# Mutating a minibinder against a Niabella DUF4488 domain-containing protein

Target, the DUF4488 domain-containing protein from Niabella: MKKYPFLVLLFAGLLYFKRATSQGKTTAQFWGVWELKERKMRGQPAFTPVRPGQYKLFTNDGSMQLFQVTDKGTFITSYGTYRLLSDSTFEESFTKSVYFSNPKPGITGFRFLTPEKMNSRFGEPGAYNEEIWVRIPYAGDAK

Starting binder: SLEDELKEVKKILKTIKKKIKKAKKAVKKDGSPEAEAILAALKQAKLNVKDTIKEYKEAIKNS

Predicted starting complex, target first:
Amino acid sequence: MKKYPFLVLLFAGLLYFKRATSQGKTTAQFWGVWELKERKMRGQPAFTPVRPGQYKLFTNDGSMQLFQVTDKGTFITSYGTYRLLSDSTFEESFTKSVYFSNPKPGITGFRFLTPEKMNSRFGEPGAYNEEIWVRIPYAGDAK
Amino acid sequence: SLEDELKEVKKILKTIKKKIKKAKKAVKKDGSPEAEAILAALKQAKLNVKDTIKEYKEAIKNS
């Protein structure tokens, strides 16, 4: 009787670990906090700096937040979910936002220029607006 | 189009302005540090949207 409970836990643990590792690895390049640094609207010749203090958090459970850091504190301005649709696109769905009253899911193009720098794109193919997001370093990575 | 996208960002500005009105009323009623901080955050979000509107207008002008 007790032998089967032990075997079940081993198999469940192996299957869960394998699935979690695969799912985590698929989205792992996104996980963390990113700051919006630059934007280029279509038809403009170059990226220009944006106002500092706009951040995005991606988590391993598929949650996503936009937040601001101000002299009065840190505030979430939007939250929702994200999921990969392809190796170059993800979908964002806001549950709540100060910007959108009835948000609809959006599709965002992405490319990692480095592990710490992401180029995102929105709009029609051939006529994209673009953003540069830069990862905020984890303080524990100091050597 | 850039013009259609600008229309959408202007709707976003309108939404934020409505939330700022509510936050100002909350500050009047409560006056707490939390209410003041929420108002400040919404004012910052408004500035970010206004910056985006300027960028769309410049893009339209250059197109």

All structures and outcomes here are computed from models of the binding interface, not measured.

## Glu5Phe and Ala41Met

In the starting design, our first baseline, Glu5 forms a salt bridge with target Arg42 and a hydrogen bond with target Asn129, while Ala41 touches target Phe75. The variant is a weaker predicted binder than the baseline. Binder Met41 adds target Gln68 and Thr77, but Phe5 loses its polar bonds and the binder's C-terminal end leaves target Gln44. Those losses probably outweigh the gains.

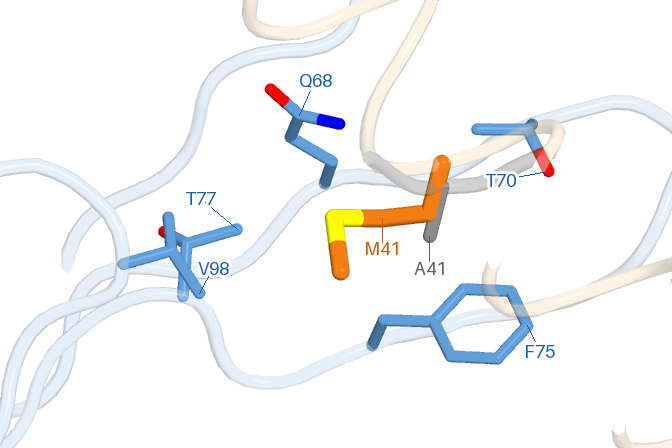
Ala41Met (old side chain gray, new orange) with target Gln68, Phe75 and Thr77 (blue). The close-ups each come from a single predicted structure, whose polar contacts are dashed; the text goes by what most predictions agree on, which may be fewer bonds.

## Ser1Gly and Asp30Glu

Ser1 grazes target Arg42, and Asp30 has no stable partner on the target. The variant is expected to roughly keep the baseline's affinity and is not adopted. Gly1's backbone bonds to target Glu124, perhaps worth little at a flexible terminus.

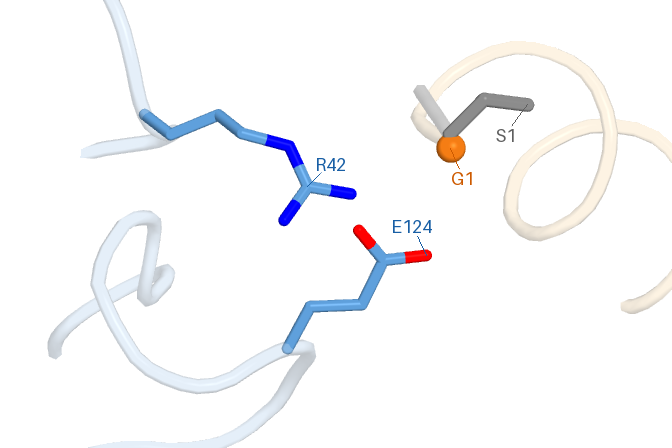
Ser1Gly with target Arg42 and Glu124.

## Ala37Phe and Asn48Trp

On helix 2, Ala37 touches target Lys72 and Phe75, and Asn48 meets target Gln54. Predicted affinity is lower than the baseline's. Phe37 keeps only target Phe75 and Trp48 finds no new partner, suggesting that at least one ring fits poorly.

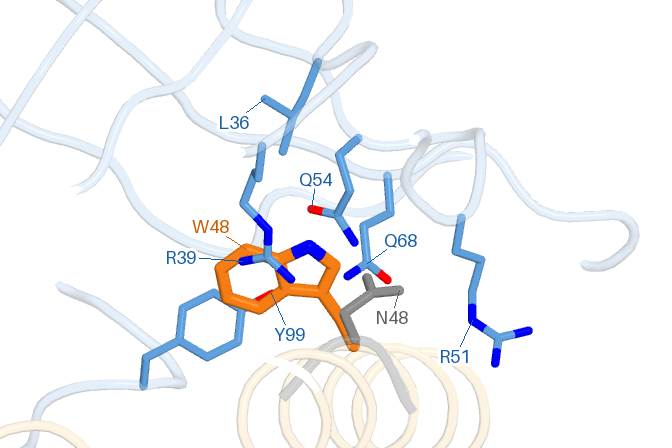
Asn48Trp with target Arg51, Gln54 and Gln68.

## Glu8Gln and Gln44Glu

Glu8 makes no lasting target contact, while binder Gln44 lies against target Gln68. Under these mutations, modelled binding is essentially unaffected, and the baseline stays. Glu44 touches target Gln68 and Thr70, so a negative charge seems tolerated there.

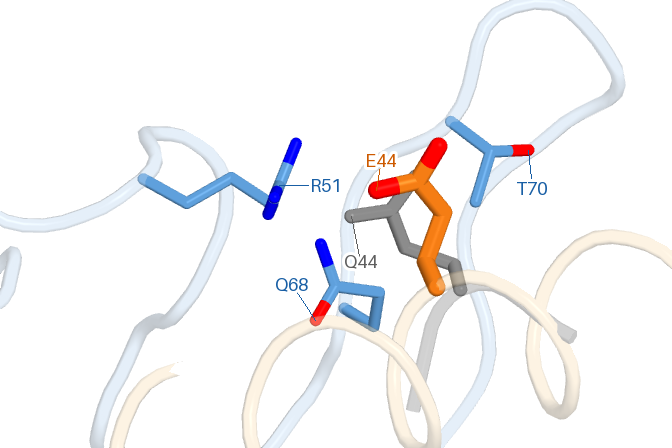
Gln44Glu with target Arg51, Gln68 and Thr70.

## Glu5Gln, Ile12Leu, Asn48Asp and Glu55His

Glu5 and Glu55 pair with target Arg42 and Arg39, respectively. Ile12 rests against target Tyr99 and Phe100, and Asn48 against target Gln54. After these mutations, computed affinity is far lower. The binder cannot be placed reliably, so its new contacts are unknown. Removing both acidic partners of these arginines is a plausible cause, though no mutation is isolated.

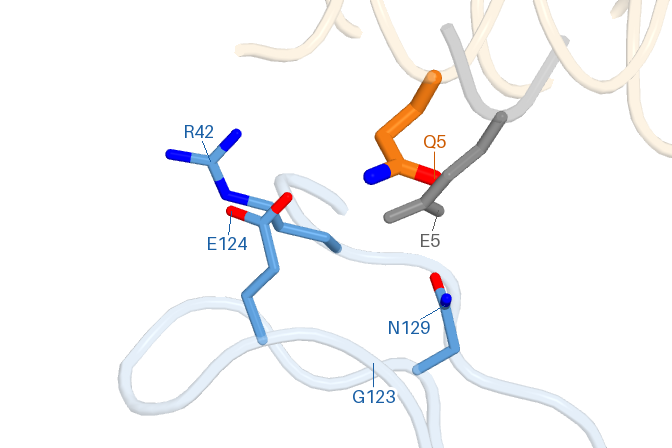
Glu5Gln with target Arg42, Glu124 and Asn129.

## Ile38Glu

Ile38, on helix 2, only brushes target Phe75. With Ile38Glu in place, the binder is predicted to outperform the baseline, and it becomes the new one.

Glu38 now lies against target Phe75. Binder Ala37 trades that ring for target Gly73, Ala40 gains target Thr70, and Ala41 gains target Gln68, although the C-terminal end loosens from target Gln44. Glutamate's methylenes can touch a ring while its charge stays solvated, which may help this stretch of helix settle.

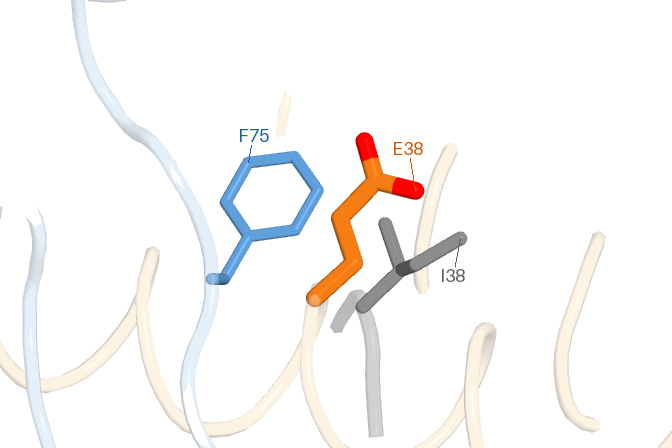
Ile38Glu with target Phe75.

## Glu38Asn, Ala40Gln, Asp51Tyr and Glu58Asp

Glu38 touches target Phe75, Ala40 meets target Thr70 and Lys72, Asp51 pairs with target Arg51, and Glu58 grazes target Gln44. Set against the baseline, the variant is a weaker binder in the model.

The binder shifts, and Gln40 takes over target Phe75 from position 38. Tyr51 bonds to the backbone of target Pro49 and touches target Val50 and Arg51. These contacts apparently do not repay the lost salt bridge and altered seating.

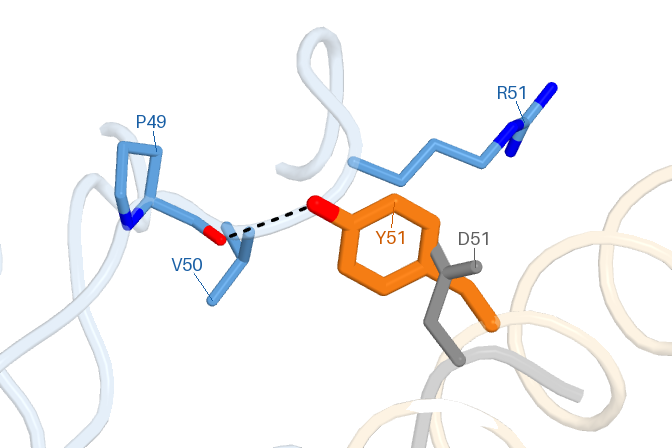
Asp51Tyr with target Pro49, Val50 and Arg51.

## Ile12Leu, Ala41Gln, Leu42Met and Tyr56Ile

Ile12 touches target Tyr99 and Phe100, Ala41 target Gln68 and Phe75, and Leu42 target Val98. Tyr56 meets target Met41 and bonds to target Asn129. The variant is expected to lose a great deal of affinity. No dependable bound arrangement emerges, so contacts cannot explain the loss, though disturbing several packing sites together may be too much.

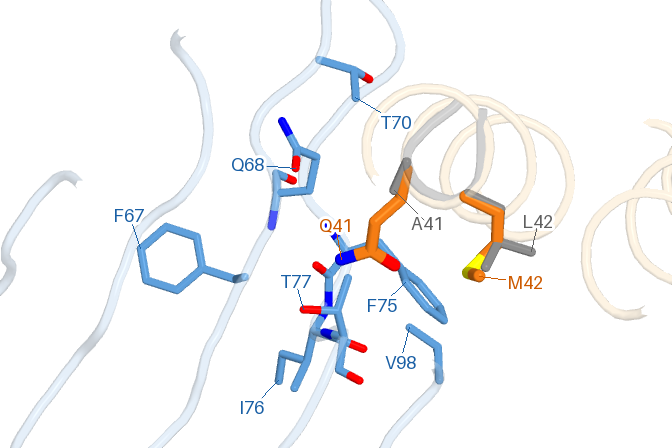
Ala41Gln and Leu42Met, overlaid on the baseline's pose, with target Gln68, Phe75 and Val98.

## Leu2Tyr and Ala59Gly

Leu2 leans on target Arg42, while Ala59 skims target Met41, Arg42 and Gln44. Predicted affinity is far lower than the baseline's. Tyr2 bonds to target Asn129 and the backbone of target Arg42, while Glu5 loses its salt bridge. Tyrosine may be competing with Glu5, and glycine may also destabilize helix 2.

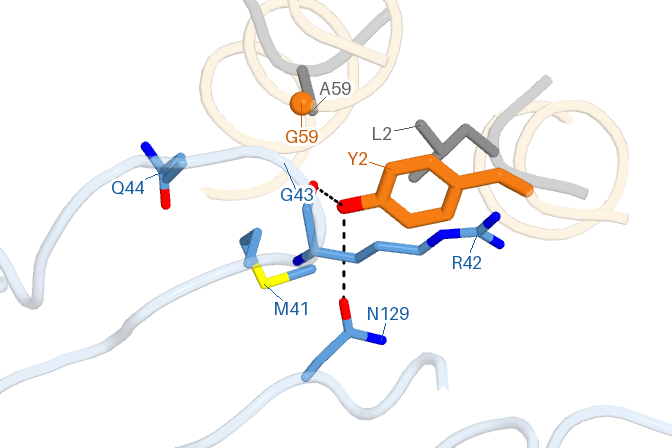
Leu2Tyr and Ala59Gly with target Arg42, Gln44 and Asn129.

## Ala37Ile and Val49Leu

Ala37 touches target Gly73, and Val49 touches target Tyr99. Under these mutations, modelled binding is better, and both join the baseline.

Ile37 spans target Lys72, Gly73 and Phe75, whereas Leu49 only grazes target Tyr99. Binder Gln44 gains hydrogen bonds to target Gly53, Gln68 and Val69, though binder Asn48 and Tyr56 lose theirs. Broader packing at 37 is a likely contributor, but neither mutation is tested alone. Phenylalanine gained no such coverage earlier, so shape may matter more than bulk.

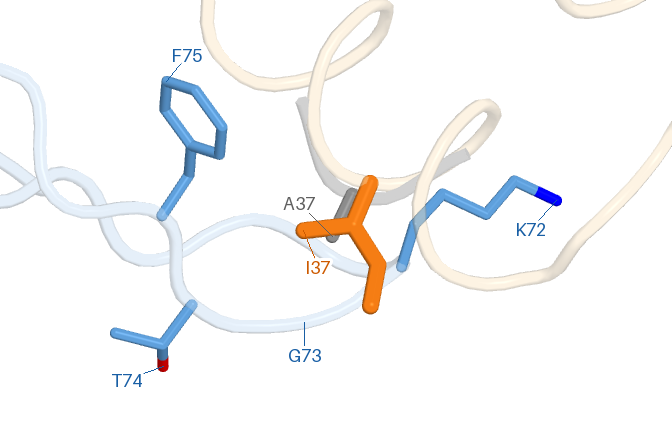
Ala37Ile with target Lys72, Gly73, Thr74 and Phe75.

## Glu5Leu, Gln44Leu, Ala45Leu and Leu49Phe

Glu5 pairs with target Arg42, and binder Gln44 holds the bonds just described. Ala45 and, faintly, Leu49 touch target Tyr99. After these mutations, computed affinity is far lower. The model finds no trustworthy placement. Leucine side chains cannot replace polar bonds, and larger residues at 45 and 49 may crowd the tyrosine.

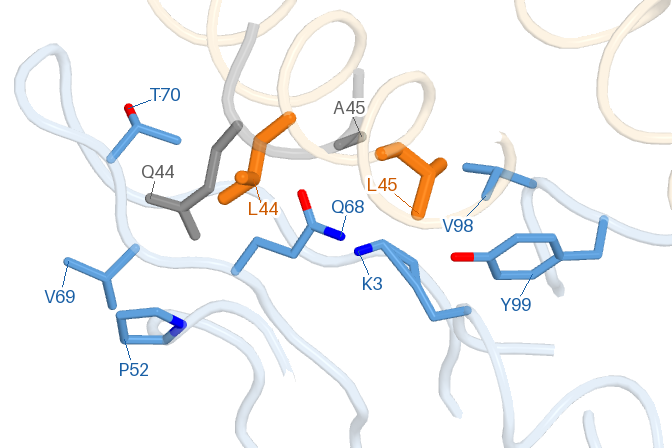
Gln44Leu and Ala45Leu with target Gln68, Val69 and Tyr99.

## Glu58Lys and Asn62Ser

Both original residues sit near the end of helix 2 and brush target Gln44. With these mutations in place, the binder is predicted to roughly match the baseline, which stays. Ser62 bonds to target Gln44, while Glu55 loses its salt bridge to target Arg39, so the effects may cancel.

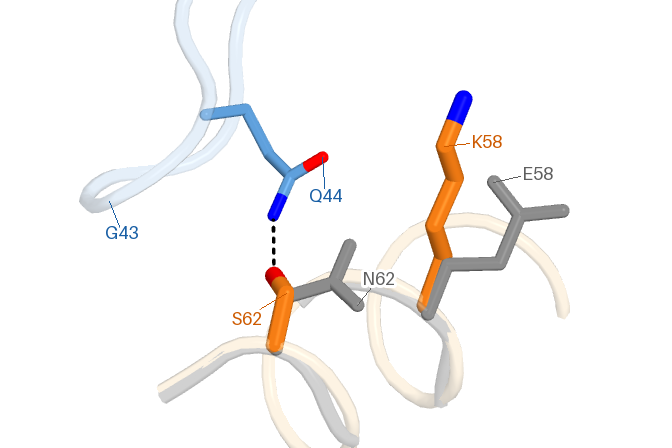
Asn62Ser and Glu58Lys with target Gly43 and Gln44.

## Ser1Val and Ile12Leu

Ser1 skims target Arg42, and Ile12, on helix 1, contacts target Tyr99 and Phe100. The variant is a weaker predicted binder than the baseline. Val1 has no stable contact, and Leu12 keeps only target Phe100. Helix 2 regains some contacts, yet affinity is still predicted to fall, hinting that isoleucine's branching better suits this aromatic pair.

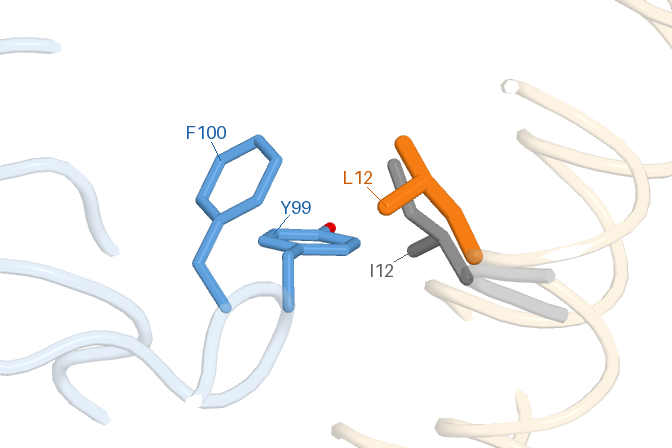
Ile12Leu with target Tyr99 and Phe100.

## Glu58Asp

Glu58 makes only glancing contact with target Gln44. The variant is expected to keep about the baseline's affinity and is not adopted. Asp58 bonds to that glutamine through its backbone, suggesting that side-chain length matters little here.

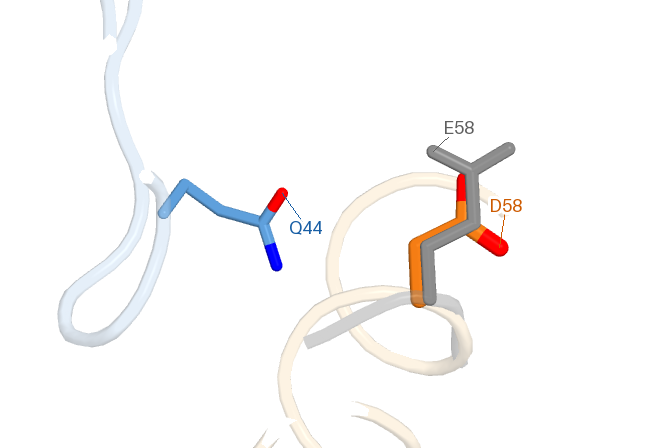
Glu58Asp with target Gln44.

## Pro33Lys, Gln44Glu, Ala45Val and Thr52Val

Pro33 has no regular target contact. Binder Gln44 bonds to target Gly53, Gln68 and Val69, Ala45 touches target Tyr99, and Thr52 bonds to target Arg39. Predicted affinity is higher, making this variant the baseline.

Lys33 stays off the interface, Glu44 rests on target Gln68 without the old bonds, Val45 keeps target Tyr99, and Val52 grazes target Arg39 and Met41. Binder Asn48 and Tyr56 regain bonds to target Gln68 and Asn129, respectively. Val45 may fit more snugly against the tyrosine, but these mixed changes single out no cause.

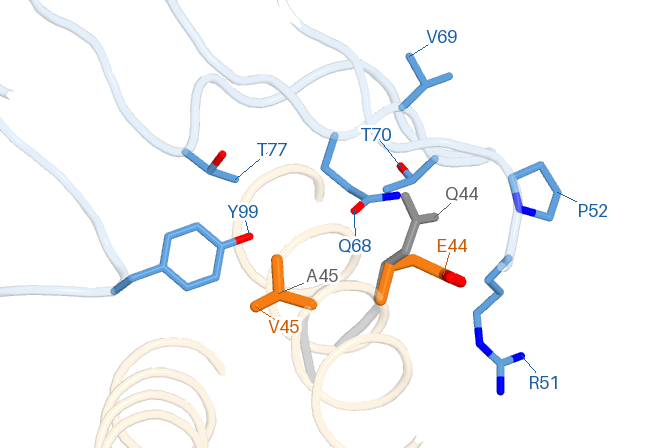
Gln44Glu and Ala45Val with target Arg51, Gln68 and Tyr99.

## Lys33Glu and Glu38Lys

Lys33 lacks a target partner, while Glu38 lies against target Phe75. Under this charge swap, modelled binding is worse. Lys38 still touches the ring and Glu33 remains free, so contacts do not explain it. A positive charge may be less welcome near the region carrying target Lys72.

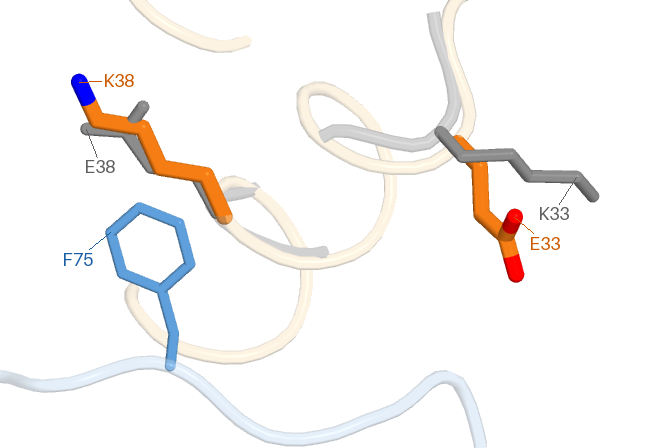
Glu38Lys and Lys33Glu with target Phe75.

## Ala40Pro and Val45Ala

Ala40 touches target Thr70 and Lys72, and Val45 touches target Tyr99. After these mutations, computed affinity is lower. The binder shifts: Pro40 moves to target Phe75, Ala45 keeps target Tyr99, and Ile37 loses target Lys72, although Glu44 gains a salt bridge to target Arg51. Proline may distort the helix, and alanine offers less packing surface.

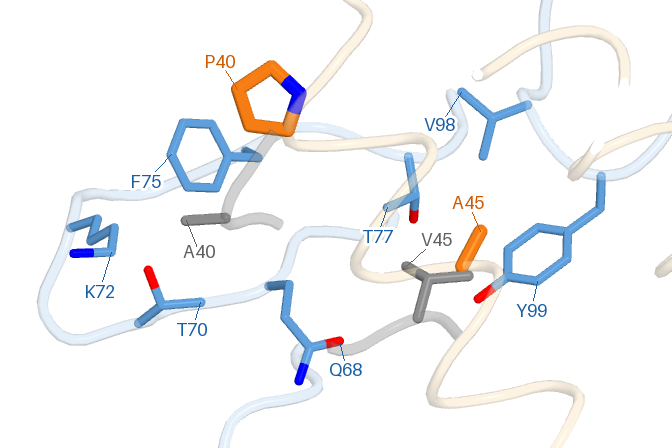
Val45Ala and Ala40Pro with target Thr70, Lys72, Phe75 and Tyr99.

## What this target wants from a binder

The best design carries Pro33Lys, Ala37Ile, Ile38Glu, Gln44Glu, Ala45Val, Val49Leu and Thr52Val, and is predicted to bind far better than the start.

Final binder: SLEDELKEVKKILKTIKKKIKKAKKAVKKDGSKEAEIELAALKEVKLNLKDVIKEYKEAIKNS

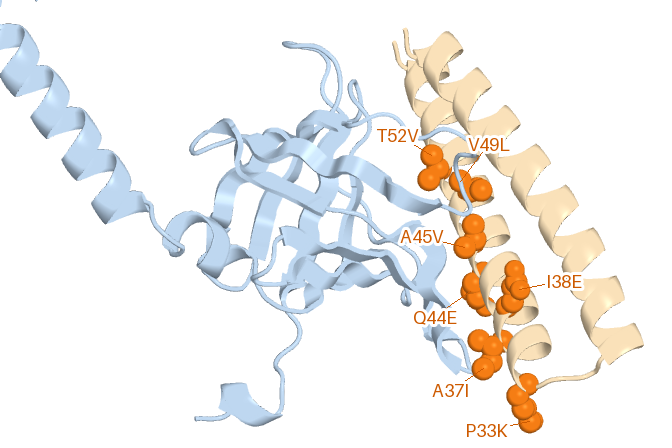
The final complex, with the target pale blue, the binder pale orange and mutated side chains as orange spheres.

The predictions favor acidic residues at binder positions 5, 51 and 55, facing target Arg42, Arg51 and Arg39, respectively. They also favor moderately sized, branched hydrophobic residues: Ile12 against target Tyr99 and Phe100, Val45 against target Tyr99, and Ile37 over target Lys72 to Thr74. Glu38 beside target Phe75 is the only gain traced to a single mutation.

The favored design keeps alanines at 40 and 41, close to the target's Gln68 to Phe75 stretch. It also keeps Asn48 bonded to target Gln68, and Tyr56 against target Met41 and Asn129. Binder positions 8, 30 and 58 appear tolerant.

Mostly on the evidence of combined mutations, the predictions disfavor removing the interface acids, bulky residues at 40, 41 or 48, leucine at 12, lysine at 38, tyrosine at 2, and proline at 40 or glycine at 59 within helix 2.